Interviewer: The target is the tellurite resistance protein TerB from Geobacteraceae: MSQDAVERFLGRIATDEKFRGQAKLSVSMACVNEGLVVSEEEMSALKRIDFILFELISHTIDDSIKRC

The starting antibody Fv, numbered sequentially along each chain, is: VH: QVQLVQSGAEVKKPGASVKVSCKASGYTFTSSLIHWVRQAPGQGLEWMGTIDPKNGLTNYAQKFQGRVSMTRDTSTSTVYMELSSLRYEDTAVYYCAREFYDSPNGYFLASYGYLDYWGQGTLVTVSS VL: QSVLTQPASVSGSPGQSITISCTGTSSDVEDLDFLSWYQQHPGKAPKLMIYEVSKRPSGVSSRFSGSKSGNTASLTISGLQAEDEADYYCFSTANSSNNVFGGGTKLTVL

Predicted starting complex, target first:
């Protein structure tokens, strides 16, 4: 169940600057706001994500497949 | 040298608002989150909220939601915390603190969640 | 619910080791992965002593160490010295949208 939510989270932080900023402040609130249900273990793992690295990755993605 | 310098002490009446400033220097202002923490006389530390100076996004403690507003001015490297509808129990020393965010190159997981530099504190007294 | 419970006070004699606990609820076990410890002398701003449970910033004495087991984090001060007399707070930025300080522990050096 929650693996799909983790994959959606990862895709959103790569493609959605606003979501990435919200997650950097609070991963749990970002998940709640987007209806992403993850376990506490998955939540802790998501908090270890290097958000600066994902920002860099987003610059390699064509703007046509990123969110505003 | 990283430094956070806060505005001076304030005396306010119940129902008023207070706005405390915290000027950062010695590092790239937009690279680190800033937290606000208060301490009532003789009491422990209480987290109030966080602001990301890069984009202005905030995360407030539930207790303060609706009464606190955190803003920043990147041109002056300054963050602000405004607390409204002041009550006697809001009498406290208010601190700003920098959260160090370590994003190691390559494949290392990020390290964060600690407050490595603190301002000197701002006493806000709520008194009739 | 993010609550971090610390003993109100602990005491020790110079040269001894003491340990200060910081206990979350069972639902807060993952909150302790990002736990930090702060020392505060009277009238001063807090100082970071330990971050990410057990890591020590540059300039902090190796007499300070941190650990966790289950839902309890611990700060251990070995070779207790008079200047260690202060208040100590744990802080967690992990899980559940809320950052929280423990209630604080007053360390008295006898």

Designer: All the structures and binding effects here come from computation, not measurement.

Interviewer: After heavy D52F in the first round, how does binding compare with the starting design?

Designer: It is predicted to be far worse. Heavy D52, in CDR-H2, forms a salt bridge with target K24. Phenylalanine replaces that negative charge with a bulky ring, and the variant has no reliable pose. Losing the charge pair is a likely cause, so the start remains our working design.

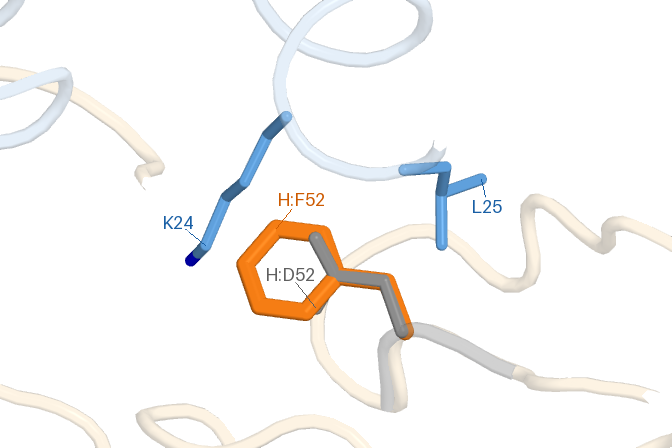
Heavy D52F is overlaid on the earlier pose by target K24 and L25, with the old side chain gray, the new one orange and target residues blue. Only one of the repeated predictions is pictured each time, with dashes for its possible hydrogen bonds; the description keeps to bonds found in a majority of the models.

Interviewer: Is binding lower or higher after light S97Q?

Designer: Essentially the same, by prediction. Light S97, in CDR-L3, rests against target M29 and hydrogen-bonds to target S28 through its backbone. Glutamine keeps the packing but loses the bond, while light D33 gains a salt bridge with target R48. These may offset each other, and we keep the serine.

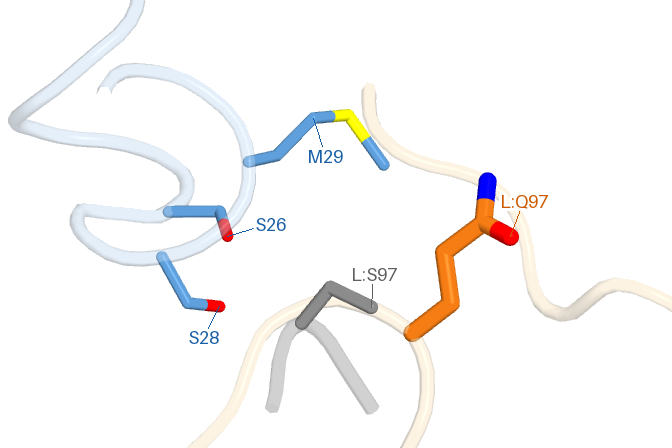
Light S97Q is shown with target S26, S28 and M29.

Interviewer: Would you tag heavy D52N as better, worse or a tie?

Designer: Worse, by a large predicted margin, and its placement is uncertain. Asparagine is about the size of aspartate and can still hydrogen-bond, but it is neutral. That suggests target K24 needs the charge itself.

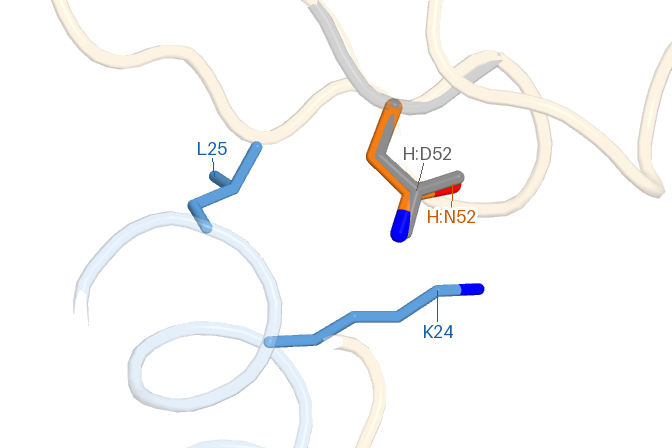
Heavy D52N is overlaid on the earlier pose by target K24 and L25.

Interviewer: Does heavy D52N + heavy S103H help or hurt?

Designer: It hurts predicted binding. The pair removes the acid facing target K24 and the CDR-H3 serine that hydrogen-bonds to target D50. The drop is smaller than with heavy D52N alone, but without a dependable pose I can't say what the histidine does.

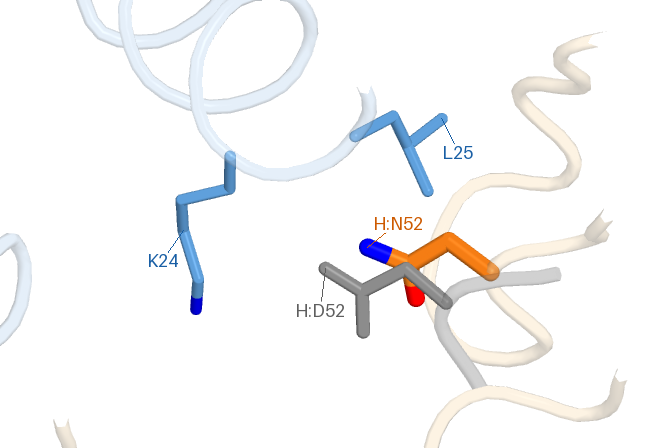
Heavy D52N is shown with target K24 and L25.

Interviewer: What is your verdict on light F34L: a help, a hindrance or neither?

Designer: A hindrance, the prediction says. Light F34, in CDR-L1, lies against target K47 and R48, whose long side chains suit a flat aromatic face. Leucine is still hydrophobic but probably covers them less well. That is an inference, since the variant's pose is unresolved.

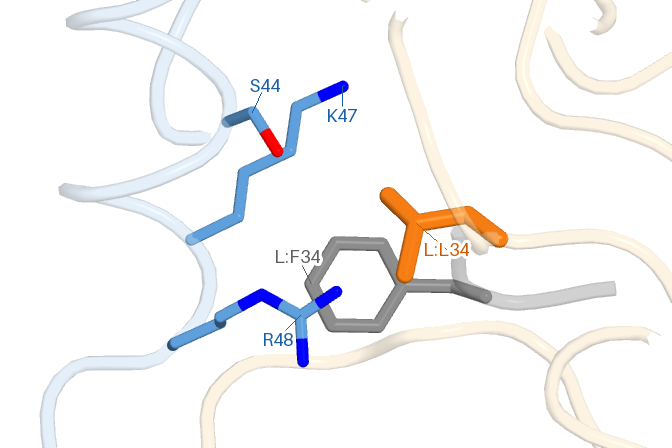
Light F34L is shown with target S44, K47 and R48.

Interviewer: How does heavy D52I compare with the working design?

Designer: It is expected to bind worse, with no trustworthy pose. Isoleucine is smaller than phenylalanine, but it too offers the charged tip of target K24 only hydrocarbon in place of a salt bridge.

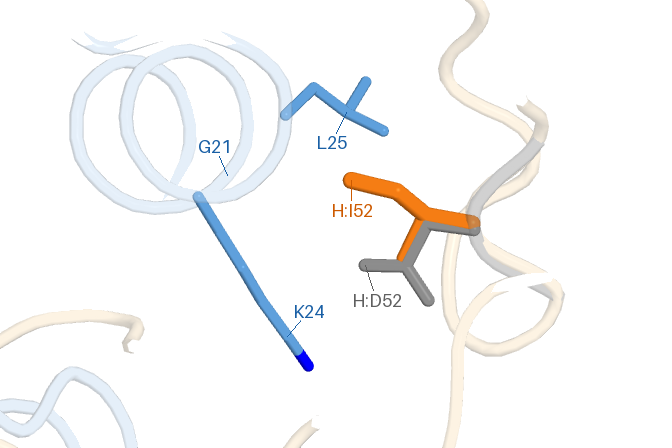
Heavy D52I is overlaid on the earlier pose by target G21, K24 and L25.

Interviewer: Is binding lower or higher with heavy L33I + light F34S?

Designer: Much lower, as modelled. Heavy L33, in CDR-H1, packs against target L25, and isoleucine moves the branch in that side chain. Serine strips away the ring lying on target K47 and R48. Either could matter, and no clear pose emerges to help divide the blame.

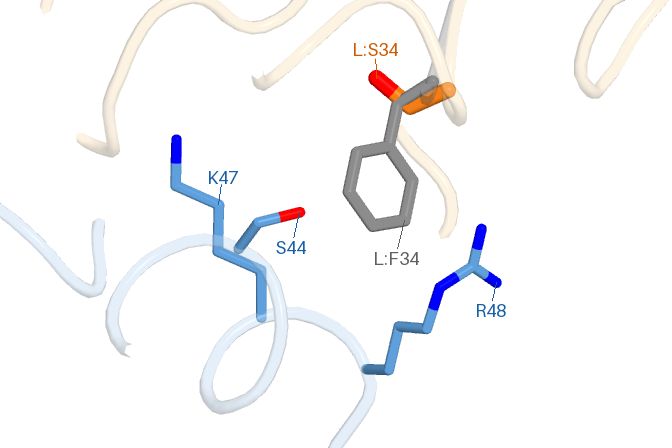
Light F34S is overlaid on the earlier pose by target S44, K47 and R48.

Interviewer: Better, worse or a tie for heavy D52H + light F34D?

Designer: Worse in the prediction, and the pose is uncertain. Histidine cannot supply a negative charge for target K24. Aspartate might in principle pair with target K47 or R48, but it gives up the ring's packing, and any benefit is not enough to rescue this combination.

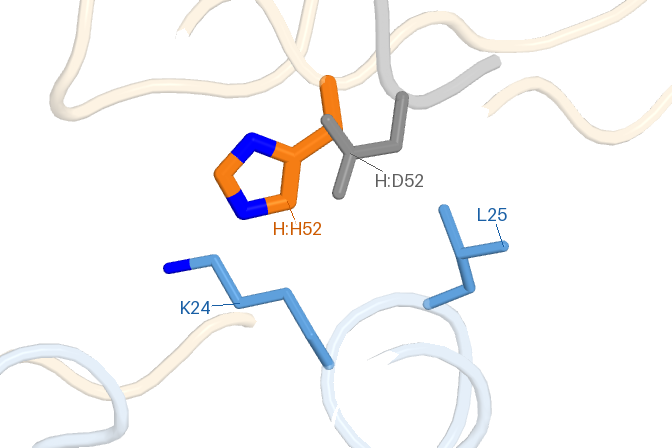
Heavy D52H is shown with target K24 and L25.

Interviewer: Does heavy K54L + heavy A110G help or hurt?

Designer: Neither, in the computed comparison. Leucine in CDR-H2 loses the lysine's salt bridge to target E55 and finds no lasting partner. In CDR-H3, heavy A110 packs on target D50 and makes a backbone hydrogen bond with target R48, whereas glycine only grazes target K24 and F51.

The pose moves, and heavy S111 gains a backbone bond with target K24 and packing on target L25. Meanwhile heavy Y101, heavy S103 and light A94 lose their holds on target I52, D50 and K47, respectively. The exchange appears even, and the working design stays.

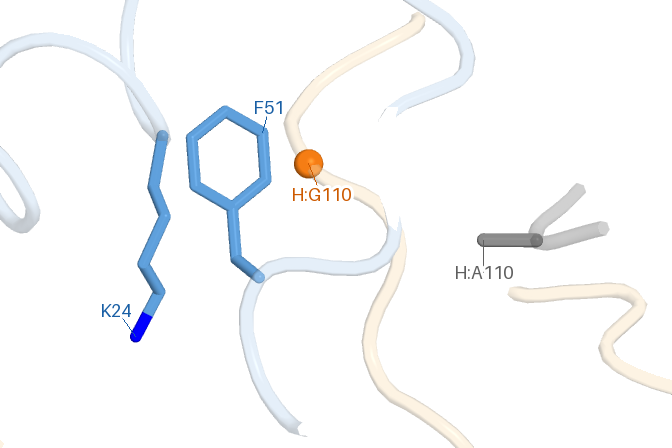
Heavy A110G is shown with target K24 and F51, with the old binder laid onto the new pose.

Interviewer: Your verdict on heavy D52I + light S96Y?

Designer: A predicted hindrance, like heavy D52I alone. Light S96, in CDR-L3, only brushes target S28 and K47. Tyrosine offers more surface, but there is no sign that it makes up for the missing salt bridge to target K24, and the pose is too uncertain to place it.

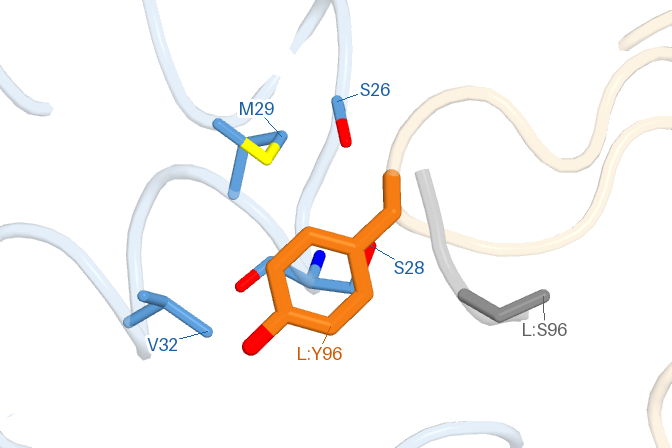
Light S96Y is overlaid on the earlier pose by target S26, S28, M29 and V32.

Interviewer: How does the binder compare after light E30D?

Designer: It is predicted to bind comparably. Light E30, in CDR-L1, sits near the like charge of target E40. The shorter aspartate avoids that approach and touches target S44 instead. Any relief seems too small to matter, so the glutamate stays.

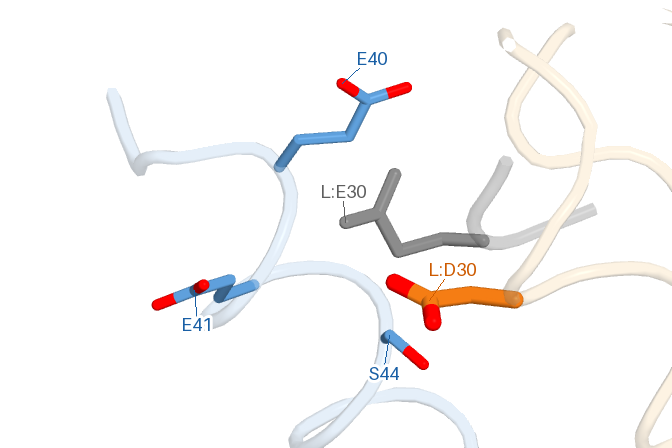
Light E30D is shown with target E40, E41 and S44.

Interviewer: Is binding lower or higher with heavy A110G on its own?

Designer: Higher, by prediction, so it enters the working design. Glycine gives up the alanine's contacts with target R48 and D50 and only skims target K24, I49 and F51. The gain seems to come through other residues, perhaps because glycine lets the loop bend differently. Heavy S111 again bonds backbone to backbone with target K24, and both it and heavy N59 pack on target L25.

Light E30 also leaves target E40, while the hydrogen bonds from heavy S103 to target D50 and light A94 to target K47 disappear. Since this mutation only ties when paired with heavy K54L, the lysine's salt bridge to target E55 looks worth keeping.

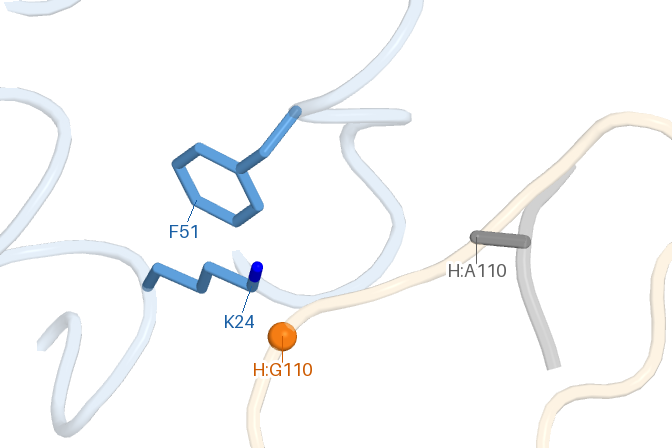
Heavy A110G is shown with target K24 and F51, with the old binder laid onto the new pose.

Interviewer: How would you tag heavy L57H?

Designer: Worse than the new working design, as modelled. Heavy L57, in CDR-H2, covers target G21, where the lack of a side chain exposes the helix surface. A polar histidine may suit that patch poorly, though there is no reliable pose to confirm it.

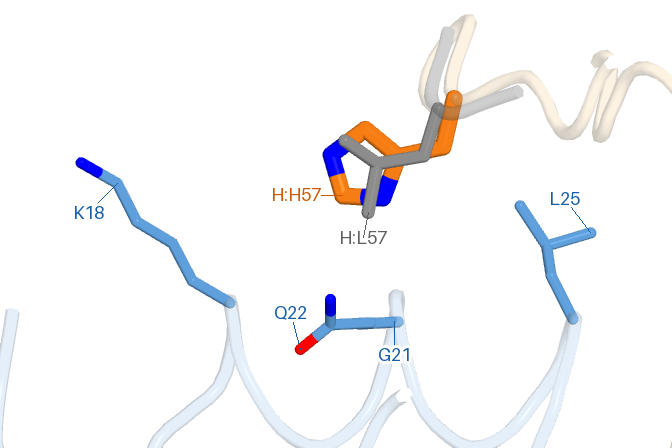
Heavy L57H is shown with target K18, G21, Q22 and L25.

Interviewer: Does heavy L57F help or hurt?

Designer: Neither, according to the prediction. Phenylalanine keeps target G21 covered and extends to target K18 and Q22, but heavy T50 loses its packing on target L25. A ring evidently fits, which suggests histidine's problem is polarity more than size. We keep the leucine.

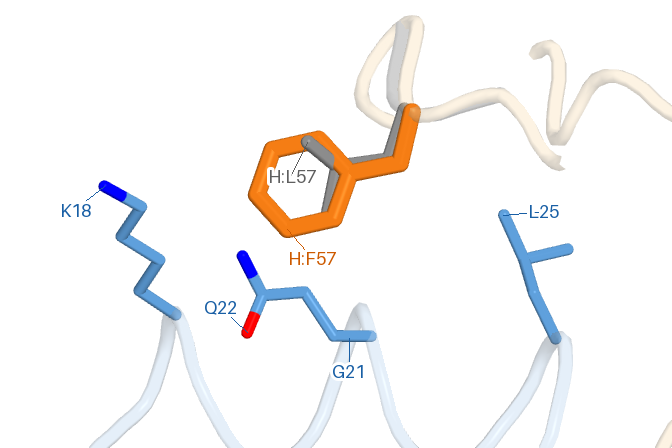
Heavy L57F is shown with target K18, G21, Q22 and L25.

Interviewer: Is heavy Y101L a help, a hindrance or neither?

Designer: Neither, really, for expected binding. In the working design this CDR-H3 tyrosine only just reaches target I52, and leucine makes no consistent contact. There seems to be little to lose, and the tyrosine stays.

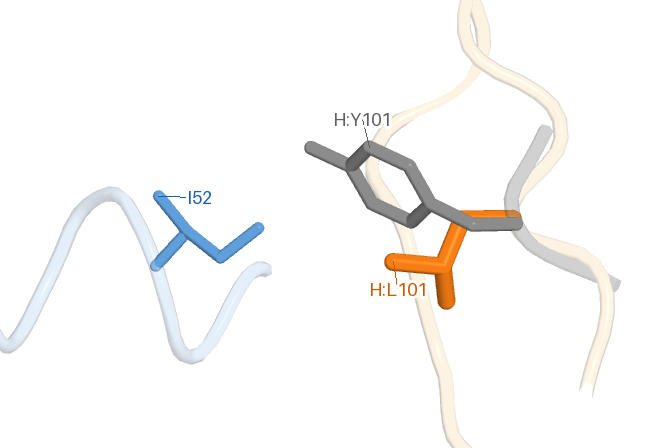
Heavy Y101L is shown with target I52.

Interviewer: How does light S96K compare with the working design?

Designer: It is predicted to bind worse, so we leave it out. Light S96 now makes a backbone hydrogen bond to target S28. Lysine loses that without finding a stable partner, and heavy Y112 loses its bond to the backbone of target K47. A long, positive side chain may sit poorly near that target lysine.

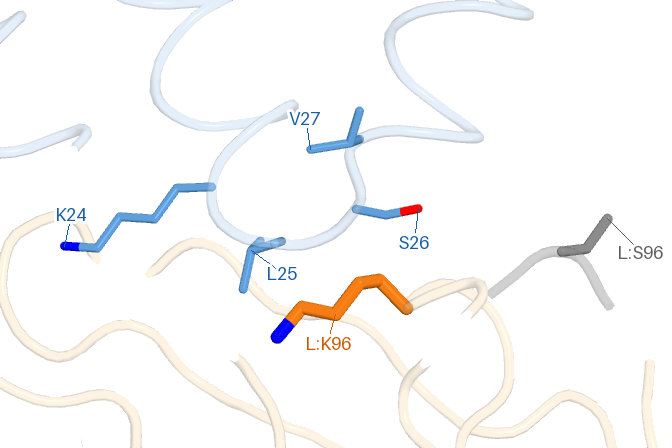
Light S96K is shown with target K24, L25, S26 and V27, with the old binder laid onto the new pose.

Interviewer: Is binding lower or higher after light D31S + light T93E?

Designer: Predicted binding is higher, and both mutations carry forward. Light T93, in CDR-L3, hardly reaches target K47, but glutamate forms a salt bridge with it and hydrogen-bonds to target S26 and S28. In CDR-L1, light D31S trades a hydrogen bond to target S44 for packing on target E40. Light D33 takes over that bond, and light F34 also packs on target S44.

Adding an acid near a lysine and removing one near a glutamate both make chemical sense, but neither is tested alone, so the pair shares the credit.

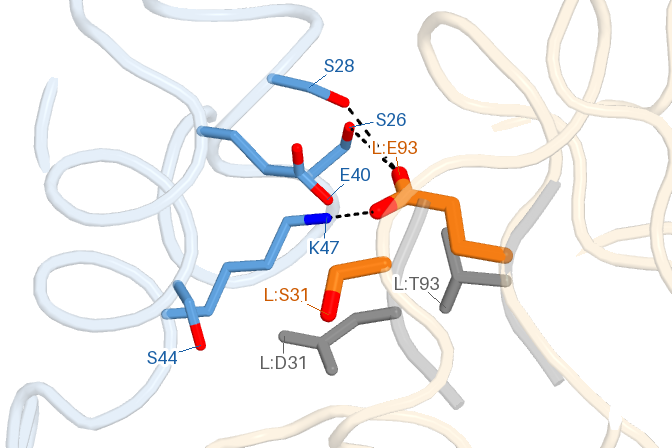
Light T93E and light D31S are shown with target S26, S28, E40, S44 and K47.

Interviewer: Better, worse or a tie for light S97G?

Designer: Better in the prediction, and it joins the working design. The serine's packing on target M29 gives way to a backbone hydrogen bond with target S26. Glutamine here only ties in an earlier design, so the benefit may come from glycine's freedom to turn its backbone toward the target.

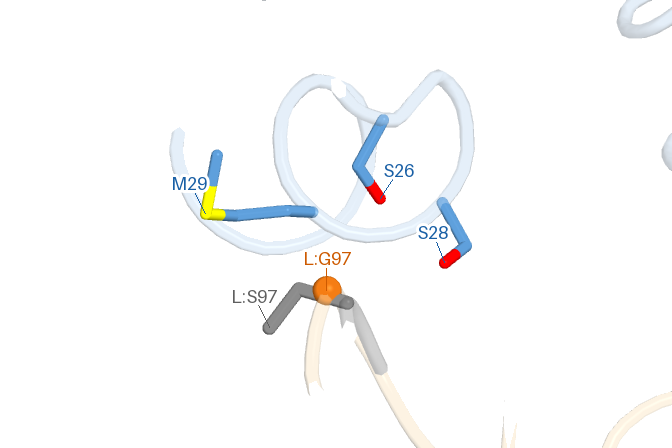
Light S97G is shown with target S26, S28 and M29.

Interviewer: Which design is best overall?

Designer: The one carrying heavy A110G + light D31S + light T93E + light S97G. It is predicted to bind far better than the start, with moderate confidence in the modelled interface.

Its sequence is: VH: QVQLVQSGAEVKKPGASVKVSCKASGYTFTSSLIHWVRQAPGQGLEWMGTIDPKNGLTNYAQKFQGRVSMTRDTSTSTVYMELSSLRYEDTAVYYCAREFYDSPNGYFLGSYGYLDYWGQGTLVTVSS VL: QSVLTQPASVSGSPGQSITISCTGTSSDVESLDFLSWYQQHPGKAPKLMIYEVSKRPSGVSSRFSGSKSGNTASLTISGLQAEDEADYYCFSEANSGNNVFGGGTKLTVL

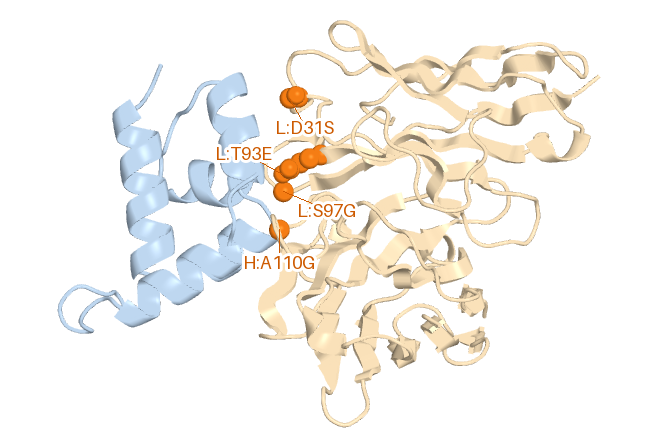
The whole final complex shows the target in pale blue, the binder in pale orange and side chains that differ from the start as orange spheres.

Interviewer: What does this target want from a binder?

Designer: The predictions favor matched charges around nonpolar packing. Target K24 wants the acid at heavy D52, and target E55 suits heavy K54. In the final model, light E93 and E30 pair with target K47, and light E52 with target R48. The aromatic ring of light F34 lies against both of those basic residues.

Heavy L33, N59 and S111 cover target L25, while target G21 suits leucine or phenylalanine at heavy 57. Heavy Y107, F108 and L109 pack along the target's stretch from R48 to I52. Glycine is favored at heavy 110 and light 97, probably because it allows backbone hydrogen bonds to form, and light S31 offers a small, neutral side chain beside target E40.

The predictions argue against removing the charge at heavy 52, giving up the ring at light 34, or placing histidine at heavy 57 or lysine at light 96.